# Refining an antibody against a Rhizobium DUF6894 protein

The target is a DUF6894 domain-containing protein from Rhizobium, or possibly one domain of it: MLYYFNLCSDDWIDIDQQGVDLPTLEDARREADRAAREMVAELVLENRRIDGLRFEIADQDGNRLETVRFRDVIRFE

The starting binder is an antibody Fv: VH: QVQLVQSGAEVKKPGASVKVSCKAFGYGSGDLRTHWVRQAPGQGLEWVGWISKYFPQTNYAQKFQGRVTMTRDTSISTAYMELSRLRSDDTAVYYCARPGAESSALDIWGQGTMVTVSS VL: DIQMTQSPSSVSASVGDRVTIACRASESISNYLNWYQQRPGKAPQLLIYAASNLESGVPSRFSGSGSGTDFTLTINSLQPEDFATYYCQQYYTGRPTFGGGTKLEIK

Predicted complex (target, then binder):
Amino acid sequence: MLYYFNLCSDDWIDIDQQGVDLPTLEDARREADRAAREMVAELVLENRRIDGLRFEIADQDGNRLETVRFRDVIRFE
Amino acid sequence: QVQLVQSGAEVKKPGASVKVSCKAFGYGSGDLRTHWVRQAPGQGLEWVGWISKYFPQTNYAQKFQGRVTMTRDTSISTAYMELSRLRSDDTAVYYCARPGAESSALDIWGQGTMVTVSS
Amino acid sequence: DIQMTQSPSSVSASVGDRVTIACRASESISNYLNWYQQRPGKAPQLLIYAASNLESGVPSRFSGSGSGTDFTLTINSLQPEDFATYYCQQYYTGRPTFGGGTKLEIK
């Protein structure tokens, strides 16, 4: 099924116009989580804010299926 | 303040393949894709395709479908474009470019890589 | 894919002139149209995005207008450094396409 990975902040949105064909929503969530962790690492190196950044996973009709917030992908154990 | 630095010029024979690299220096939020655009001598710009930086996504212009493969190595911030079964009309400068954070406009361009295909 | 047609293919003008370059899309692209400047031997540089928004650092003598299928780039009071080739590019789809270019020559 096609899943669309929209990158969102408080003030802007980067719409995924193509999508990724993945077997399940769990697979899509896993991919967004991994991508968010990679992006957080880069933003930390640039001394940039991550607050408010998130992926919003959507279907072909634009229905929001899941939200993966960048602040939630970091482990502080 | 992202900079894109491409690999050096290549001379190839018809039927061969070429792989051009594009290394990114610096970081920017919202940078999800690297585009490849070529320009034959004296000709206009032609979009070849894009590869997503963080997702397993590519999109190729129909003309190049089946001959182009785009890959990436995120550990070294590098994107690659490989074009196979080269012909003389593939002679061009190949640019990598990426959108800026606020639009899909191609804001940042590499210096270009000249690929010459000759007999 | 969406076809982009630029006209004229070349134009000669004098410093201080006003120059208008046209770009037409084969179907409506709303305002999803960019303009690029390319100087000889250099990579293209973004001038205008979303049909009418000037990129940071671009002189105010450049302007863009249009929506739907018909777009224009205007250069007011042409300067010697404006000698270049200009390209329009649609990004309405995930498969961008460029116009054929307009070469601007300064007399």

The site has a helical side, where target Ala35 and Met39 lie among the acidic Glu38, Glu42 and Glu46. Neighboring strands supply hydrophobic Phe5 and Leu7, and a loop presents polar Asp16 and Gln18. Antibody residues are marked heavy or light and numbered sequentially along each chain.

All structures and binding outcomes here come from computer prediction, and none is measured. Each candidate is built on, and compared with, the best design so far, called the parent.

## Heavy CDR-H2 and CDR-H1 across the site

Once the swap of heavy proline 56 to glycine is in the sequence, predicted affinity is lower. The proline only grazes target Val20 and Glu31, yet the glycine candidate cannot be placed reliably. Proline restricts a backbone and glycine frees it, so the loop may lose a useful shape.

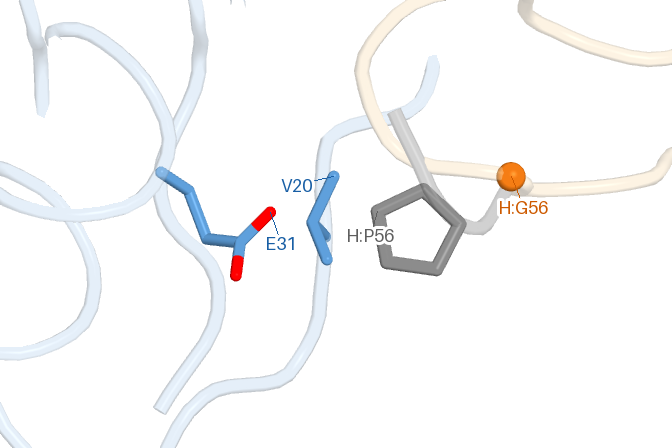
Heavy proline 56 to glycine is overlaid on the parent's pose near target Val20 and Glu31, with the old residue gray, the new orange and the target blue. Throughout, dashed lines are the polar contacts of just the one model drawn; the description keeps to bonds found in a majority of the models.

Computationally, the binder carrying heavy lysine 53 to phenylalanine binds less well than the parent. The lysine forms a salt bridge with target Glu42, which an uncharged ring cannot do. That loss is a plausible cause, though the new pose is uncertain.

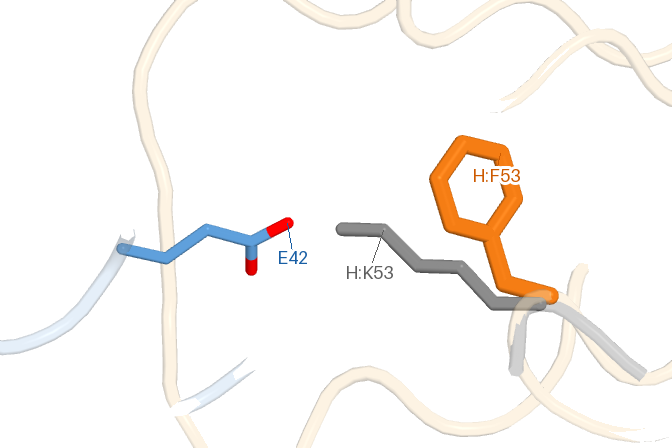
Heavy lysine 53 to phenylalanine is shown beside target Glu42.

For binding to the target, heavy tyrosine 27 to phenylalanine is predicted to be harmful. The tyrosine rests against target Leu45 and Glu46. Only a hydroxyl is removed, but no dependable pose emerges, and the old contacts do not explain why.

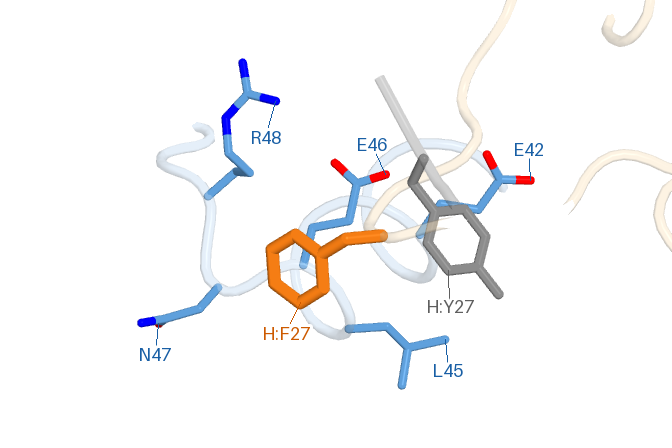
Heavy tyrosine 27 to phenylalanine is overlaid on the parent's pose near target Leu45 and Glu46.

With heavy glutamine 57 to tyrosine, modelled binding is diminished. The glutamine hydrogen-bonds to target Asp16 and the Gly19 backbone while lying against Val20. Tyrosine's placement is unresolved, but its bulky ring probably cannot reproduce the amide's bonds. The starting design remains the parent.

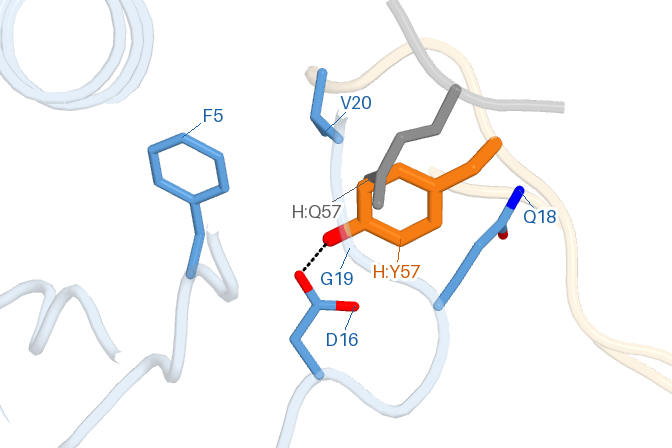
Heavy glutamine 57 to tyrosine is shown with target Asp16, Gly19 and Val20.

With heavy glycine 30 to alanine, predicted engagement with the target intensifies. Glycine brushes target Leu7 and Met39, and alanine adds a light touch on Leu43. Its methyl group may fill a small hydrophobic gap or steady the loop. This candidate becomes the parent.

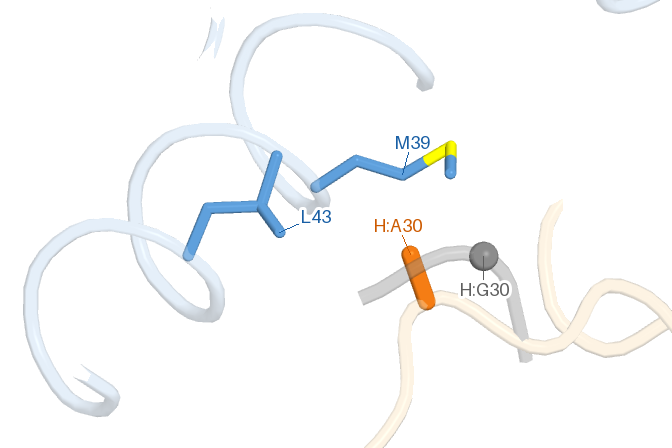
Heavy glycine 30 to alanine is shown in the new pose with target Met39 and Leu43.

## CDR-H3 and CDR-L3 at the target's loops

Heavy alanine 101 to leucine, together with light tyrosine 92 to threonine, is favorable for predicted binding. The alanine hardly reaches target Arg48, whereas leucine packs against target Trp12. On the light chain, a faint contact with target Gln17 disappears. Leucine's hydrophobic branch suits an indole ring, but neither swap is tried alone, so neither can take the credit. Both pass into the new parent.

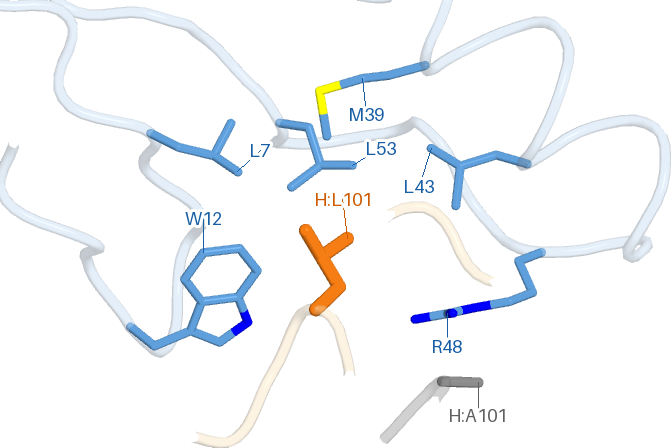
Heavy alanine 101 to leucine is shown in the new pose near target Trp12, Met39 and Arg48.

## Heavy-chain aromatics and the length of CDR-H2

Once heavy tyrosine 27 to phenylalanine and heavy phenylalanine 55 to tyrosine are both in the sequence, affinity is expected to be far lower. In the parent, heavy Tyr27 leans on target Leu45, and heavy Phe55 nestles among target Phe5, Glu31, Ala35 and Phe55. The candidate has no trustworthy pose. Burying a hydroxyl in that largely hydrophobic pocket could be costly, but the position 27 swap is unfavorable by itself in an earlier parent, so the blame cannot be divided cleanly.

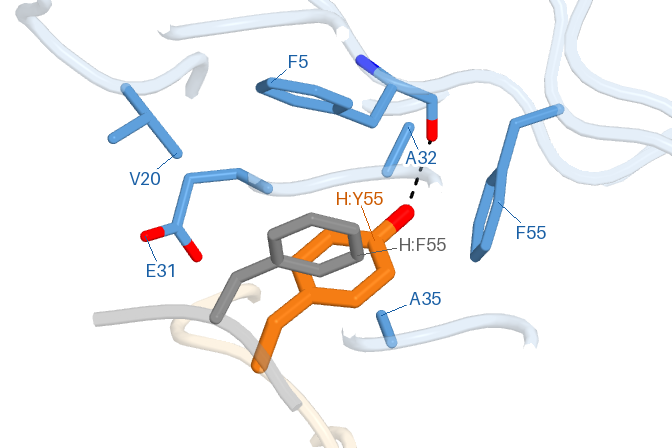
Heavy phenylalanine 55 to tyrosine is shown among target Phe5, Glu31, Ala35 and Phe55.

Computationally, the binder carrying heavy threonine 58 to histidine and heavy asparagine 59 to histidine compares unfavorably with the parent. Both original residues skim target Gln18. Heavy His59 still does, and heavy His58 gains a backbone hydrogen bond to it. These contacts do not account for the decline, and they show that an added bond need not improve a design.

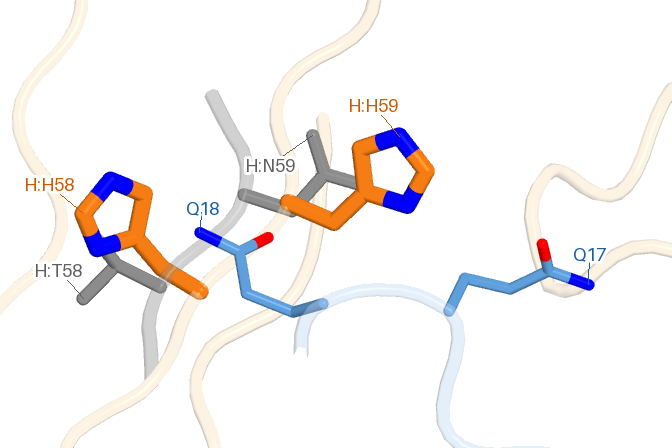
Heavy threonine 58 to histidine and asparagine 59 to histidine are shown by target Gln17 and Gln18.

For binding to the target, heavy tyrosine 54 to aspartate is predicted to be very harmful. The tyrosine lies across target Ala35, Glu38 and Met39, hydrogen-bonds to Glu42 and makes a backbone hydrogen bond to Arg34. The aspartate candidate cannot be positioned with confidence. A short acid presumably gives up the packing and is repelled by the two glutamates.

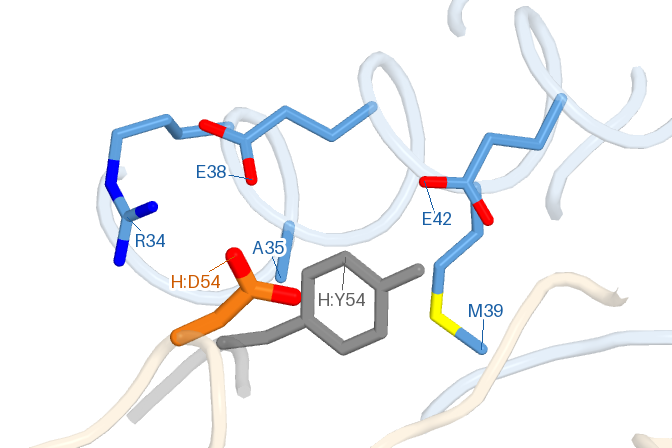
Heavy tyrosine 54 to aspartate is shown with target Ala35, Glu38, Met39 and Glu42.

With heavy proline 56 to glutamine, modelled binding is greatly diminished. The proline's slight contact with target Val20 is lost, although heavy Leu32 gains packing against target Phe55. Since both glycine and glutamine fall short here, proline's value likely lies in shaping the loop. The parent is unchanged.

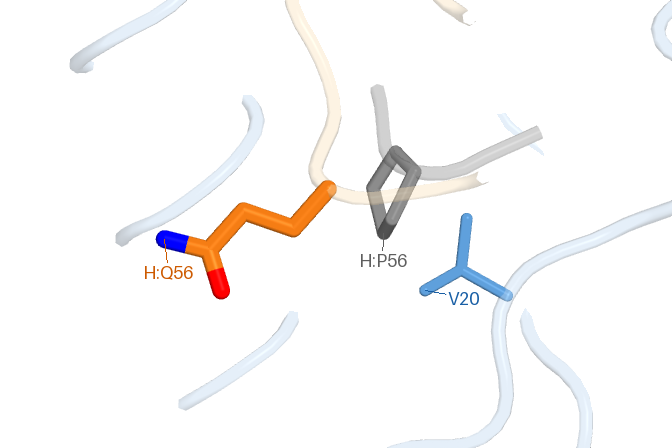
Heavy proline 56 to glutamine is shown next to target Val20.

## Heavy CDR-H1 and CDR-H3 between helix and loop

With heavy alanine 30 to glycine, predicted engagement fades. In this parent the alanine sits snugly against target Leu43, while glycine only grazes target Met39 and Glu42. Elsewhere, heavy Leu32 loses its packing against target Asp14, and heavy Asn59 gains a hydrogen bond to target Gln18. Swaps in both directions favor the methyl group, and alanine stays.

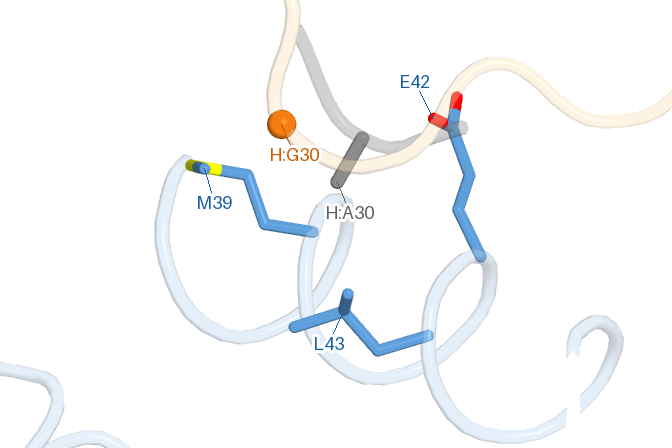
Heavy alanine 30 to glycine is shown with target Met39, Glu42 and Leu43.

Heavy serine 104 to histidine is favorable for computed binding. Serine has no lasting contact with the target, whereas histidine just reaches target Ile13 and Asp14. Heavy Asn59 also settles against target Gln18. The larger ring may help by extending the interface along this loop, and the candidate becomes the parent.

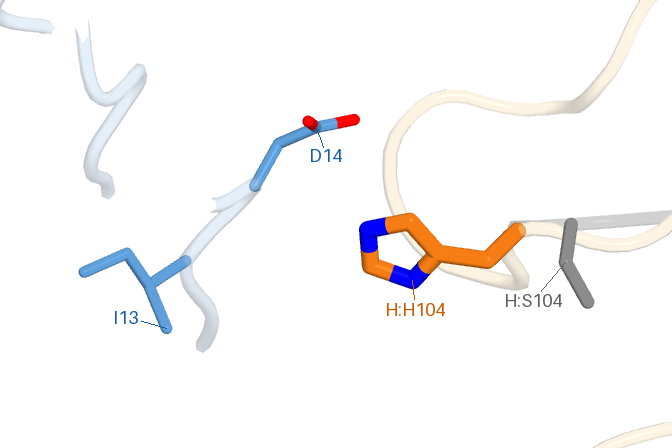
Heavy serine 104 to histidine is shown beside target Ile13 and Asp14.

Once heavy aspartate 31 to serine is in the sequence, predicted affinity is higher. Neither residue touches the target consistently, so direct contacts offer no explanation. Removing a negative charge near an acidic site may ease longer-range repulsion. The serine is carried forward.

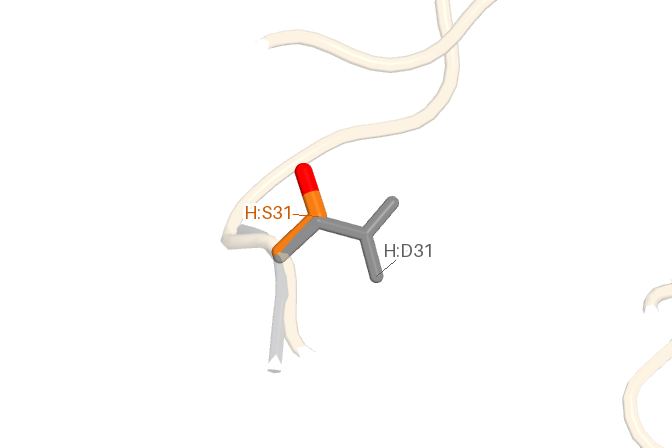
Heavy aspartate 31 to serine is shown with no target residue close enough to draw.

## The target's helical face and light CDR-L2

Computationally, the binder carrying heavy tyrosine 54 to tryptophan binds less well than the parent. Tryptophan keeps the backbone hydrogen bond to target Arg34 and the packing against Ala35, Glu38 and Met39. However, it merely rests against target Glu42, where tyrosine makes a hydrogen bond. Taken with the aspartate result, this suggests the position needs both a ring and a well-placed donor. Tyrosine stays.

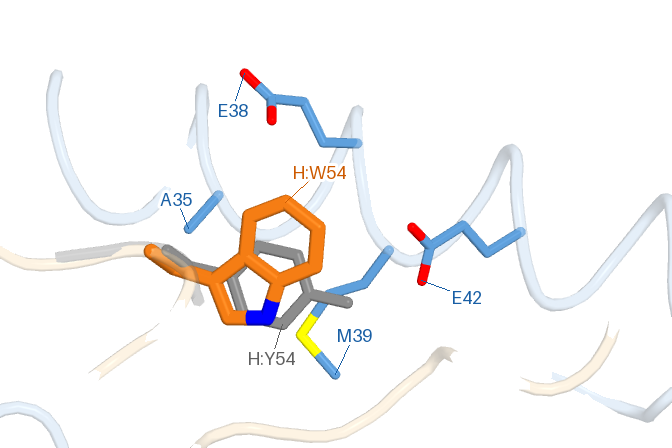
Heavy tyrosine 54 to tryptophan is shown with target Ala35, Glu38, Met39 and Glu42.

For binding to the target, light glutamate 55 to glutamine is predicted to make little difference. Neither side chain makes a persistent contact, and this charge may be too remote to matter. The parent is retained.

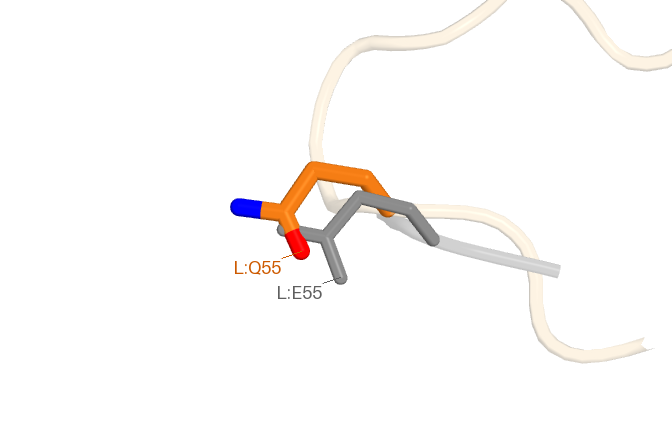
Light glutamate 55 to glutamine is shown with no target residue within drawing range.

## The whole interface

The best design combines heavy glycine 30 to alanine, aspartate 31 to serine, alanine 101 to leucine and serine 104 to histidine with light tyrosine 92 to threonine. It is predicted to bind far better than the start, and its interface is modelled with confidence.

Its sequence is: VH: QVQLVQSGAEVKKPGASVKVSCKAFGYGSASLRTHWVRQAPGQGLEWVGWISKYFPQTNYAQKFQGRVTMTRDTSISTAYMELSRLRSDDTAVYYCARPGLESHALDIWGQGTMVTVSS VL: DIQMTQSPSSVSASVGDRVTIACRASESISNYLNWYQQRPGKAPQLLIYAASNLESGVPSRFSGSGSGTDFTLTINSLQPEDFATYYCQQYTTGRPTFGGGTKLEIK

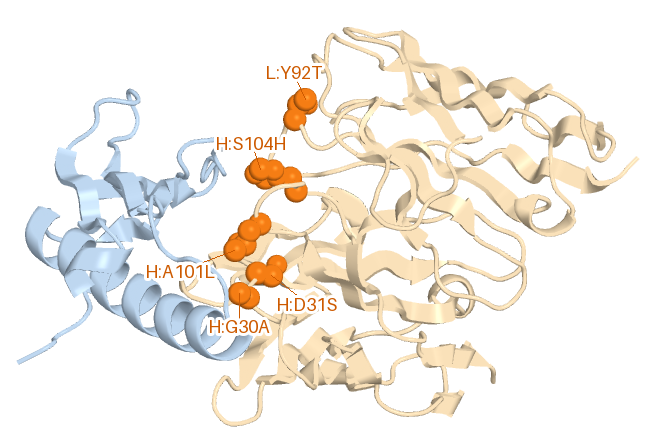
The final complex has the target in pale blue, the binder in pale orange and side chains that differ from the start as orange spheres.

The predictions favor an interface anchored by heavy CDR-H2. That means a positive Lys53 and a hydrogen-bonding aromatic Tyr54 facing target Glu42, a nonpolar ring at heavy 55 in the pocket, a rigid proline at heavy 56, and an amide at heavy 57 for target Asp16 and Gly19.

Around that core, they favor heavy Tyr27 against target Leu45, a methyl at heavy 30 against target Leu43, and serine over aspartate at heavy 31. Heavy Leu101 and His104 both pack against target Trp12 in the final model, although the evidence for leucine comes from a paired swap.

They disfavor glycine at heavy 30 or 56, aromatic replacements for the polar contacts at heavy 53 and 57, and paired histidines at heavy 58 and 59. The largest predicted losses come from an acid at heavy 54, glutamine at heavy 56, and exchanging the aromatics at heavy 27 and 55 together.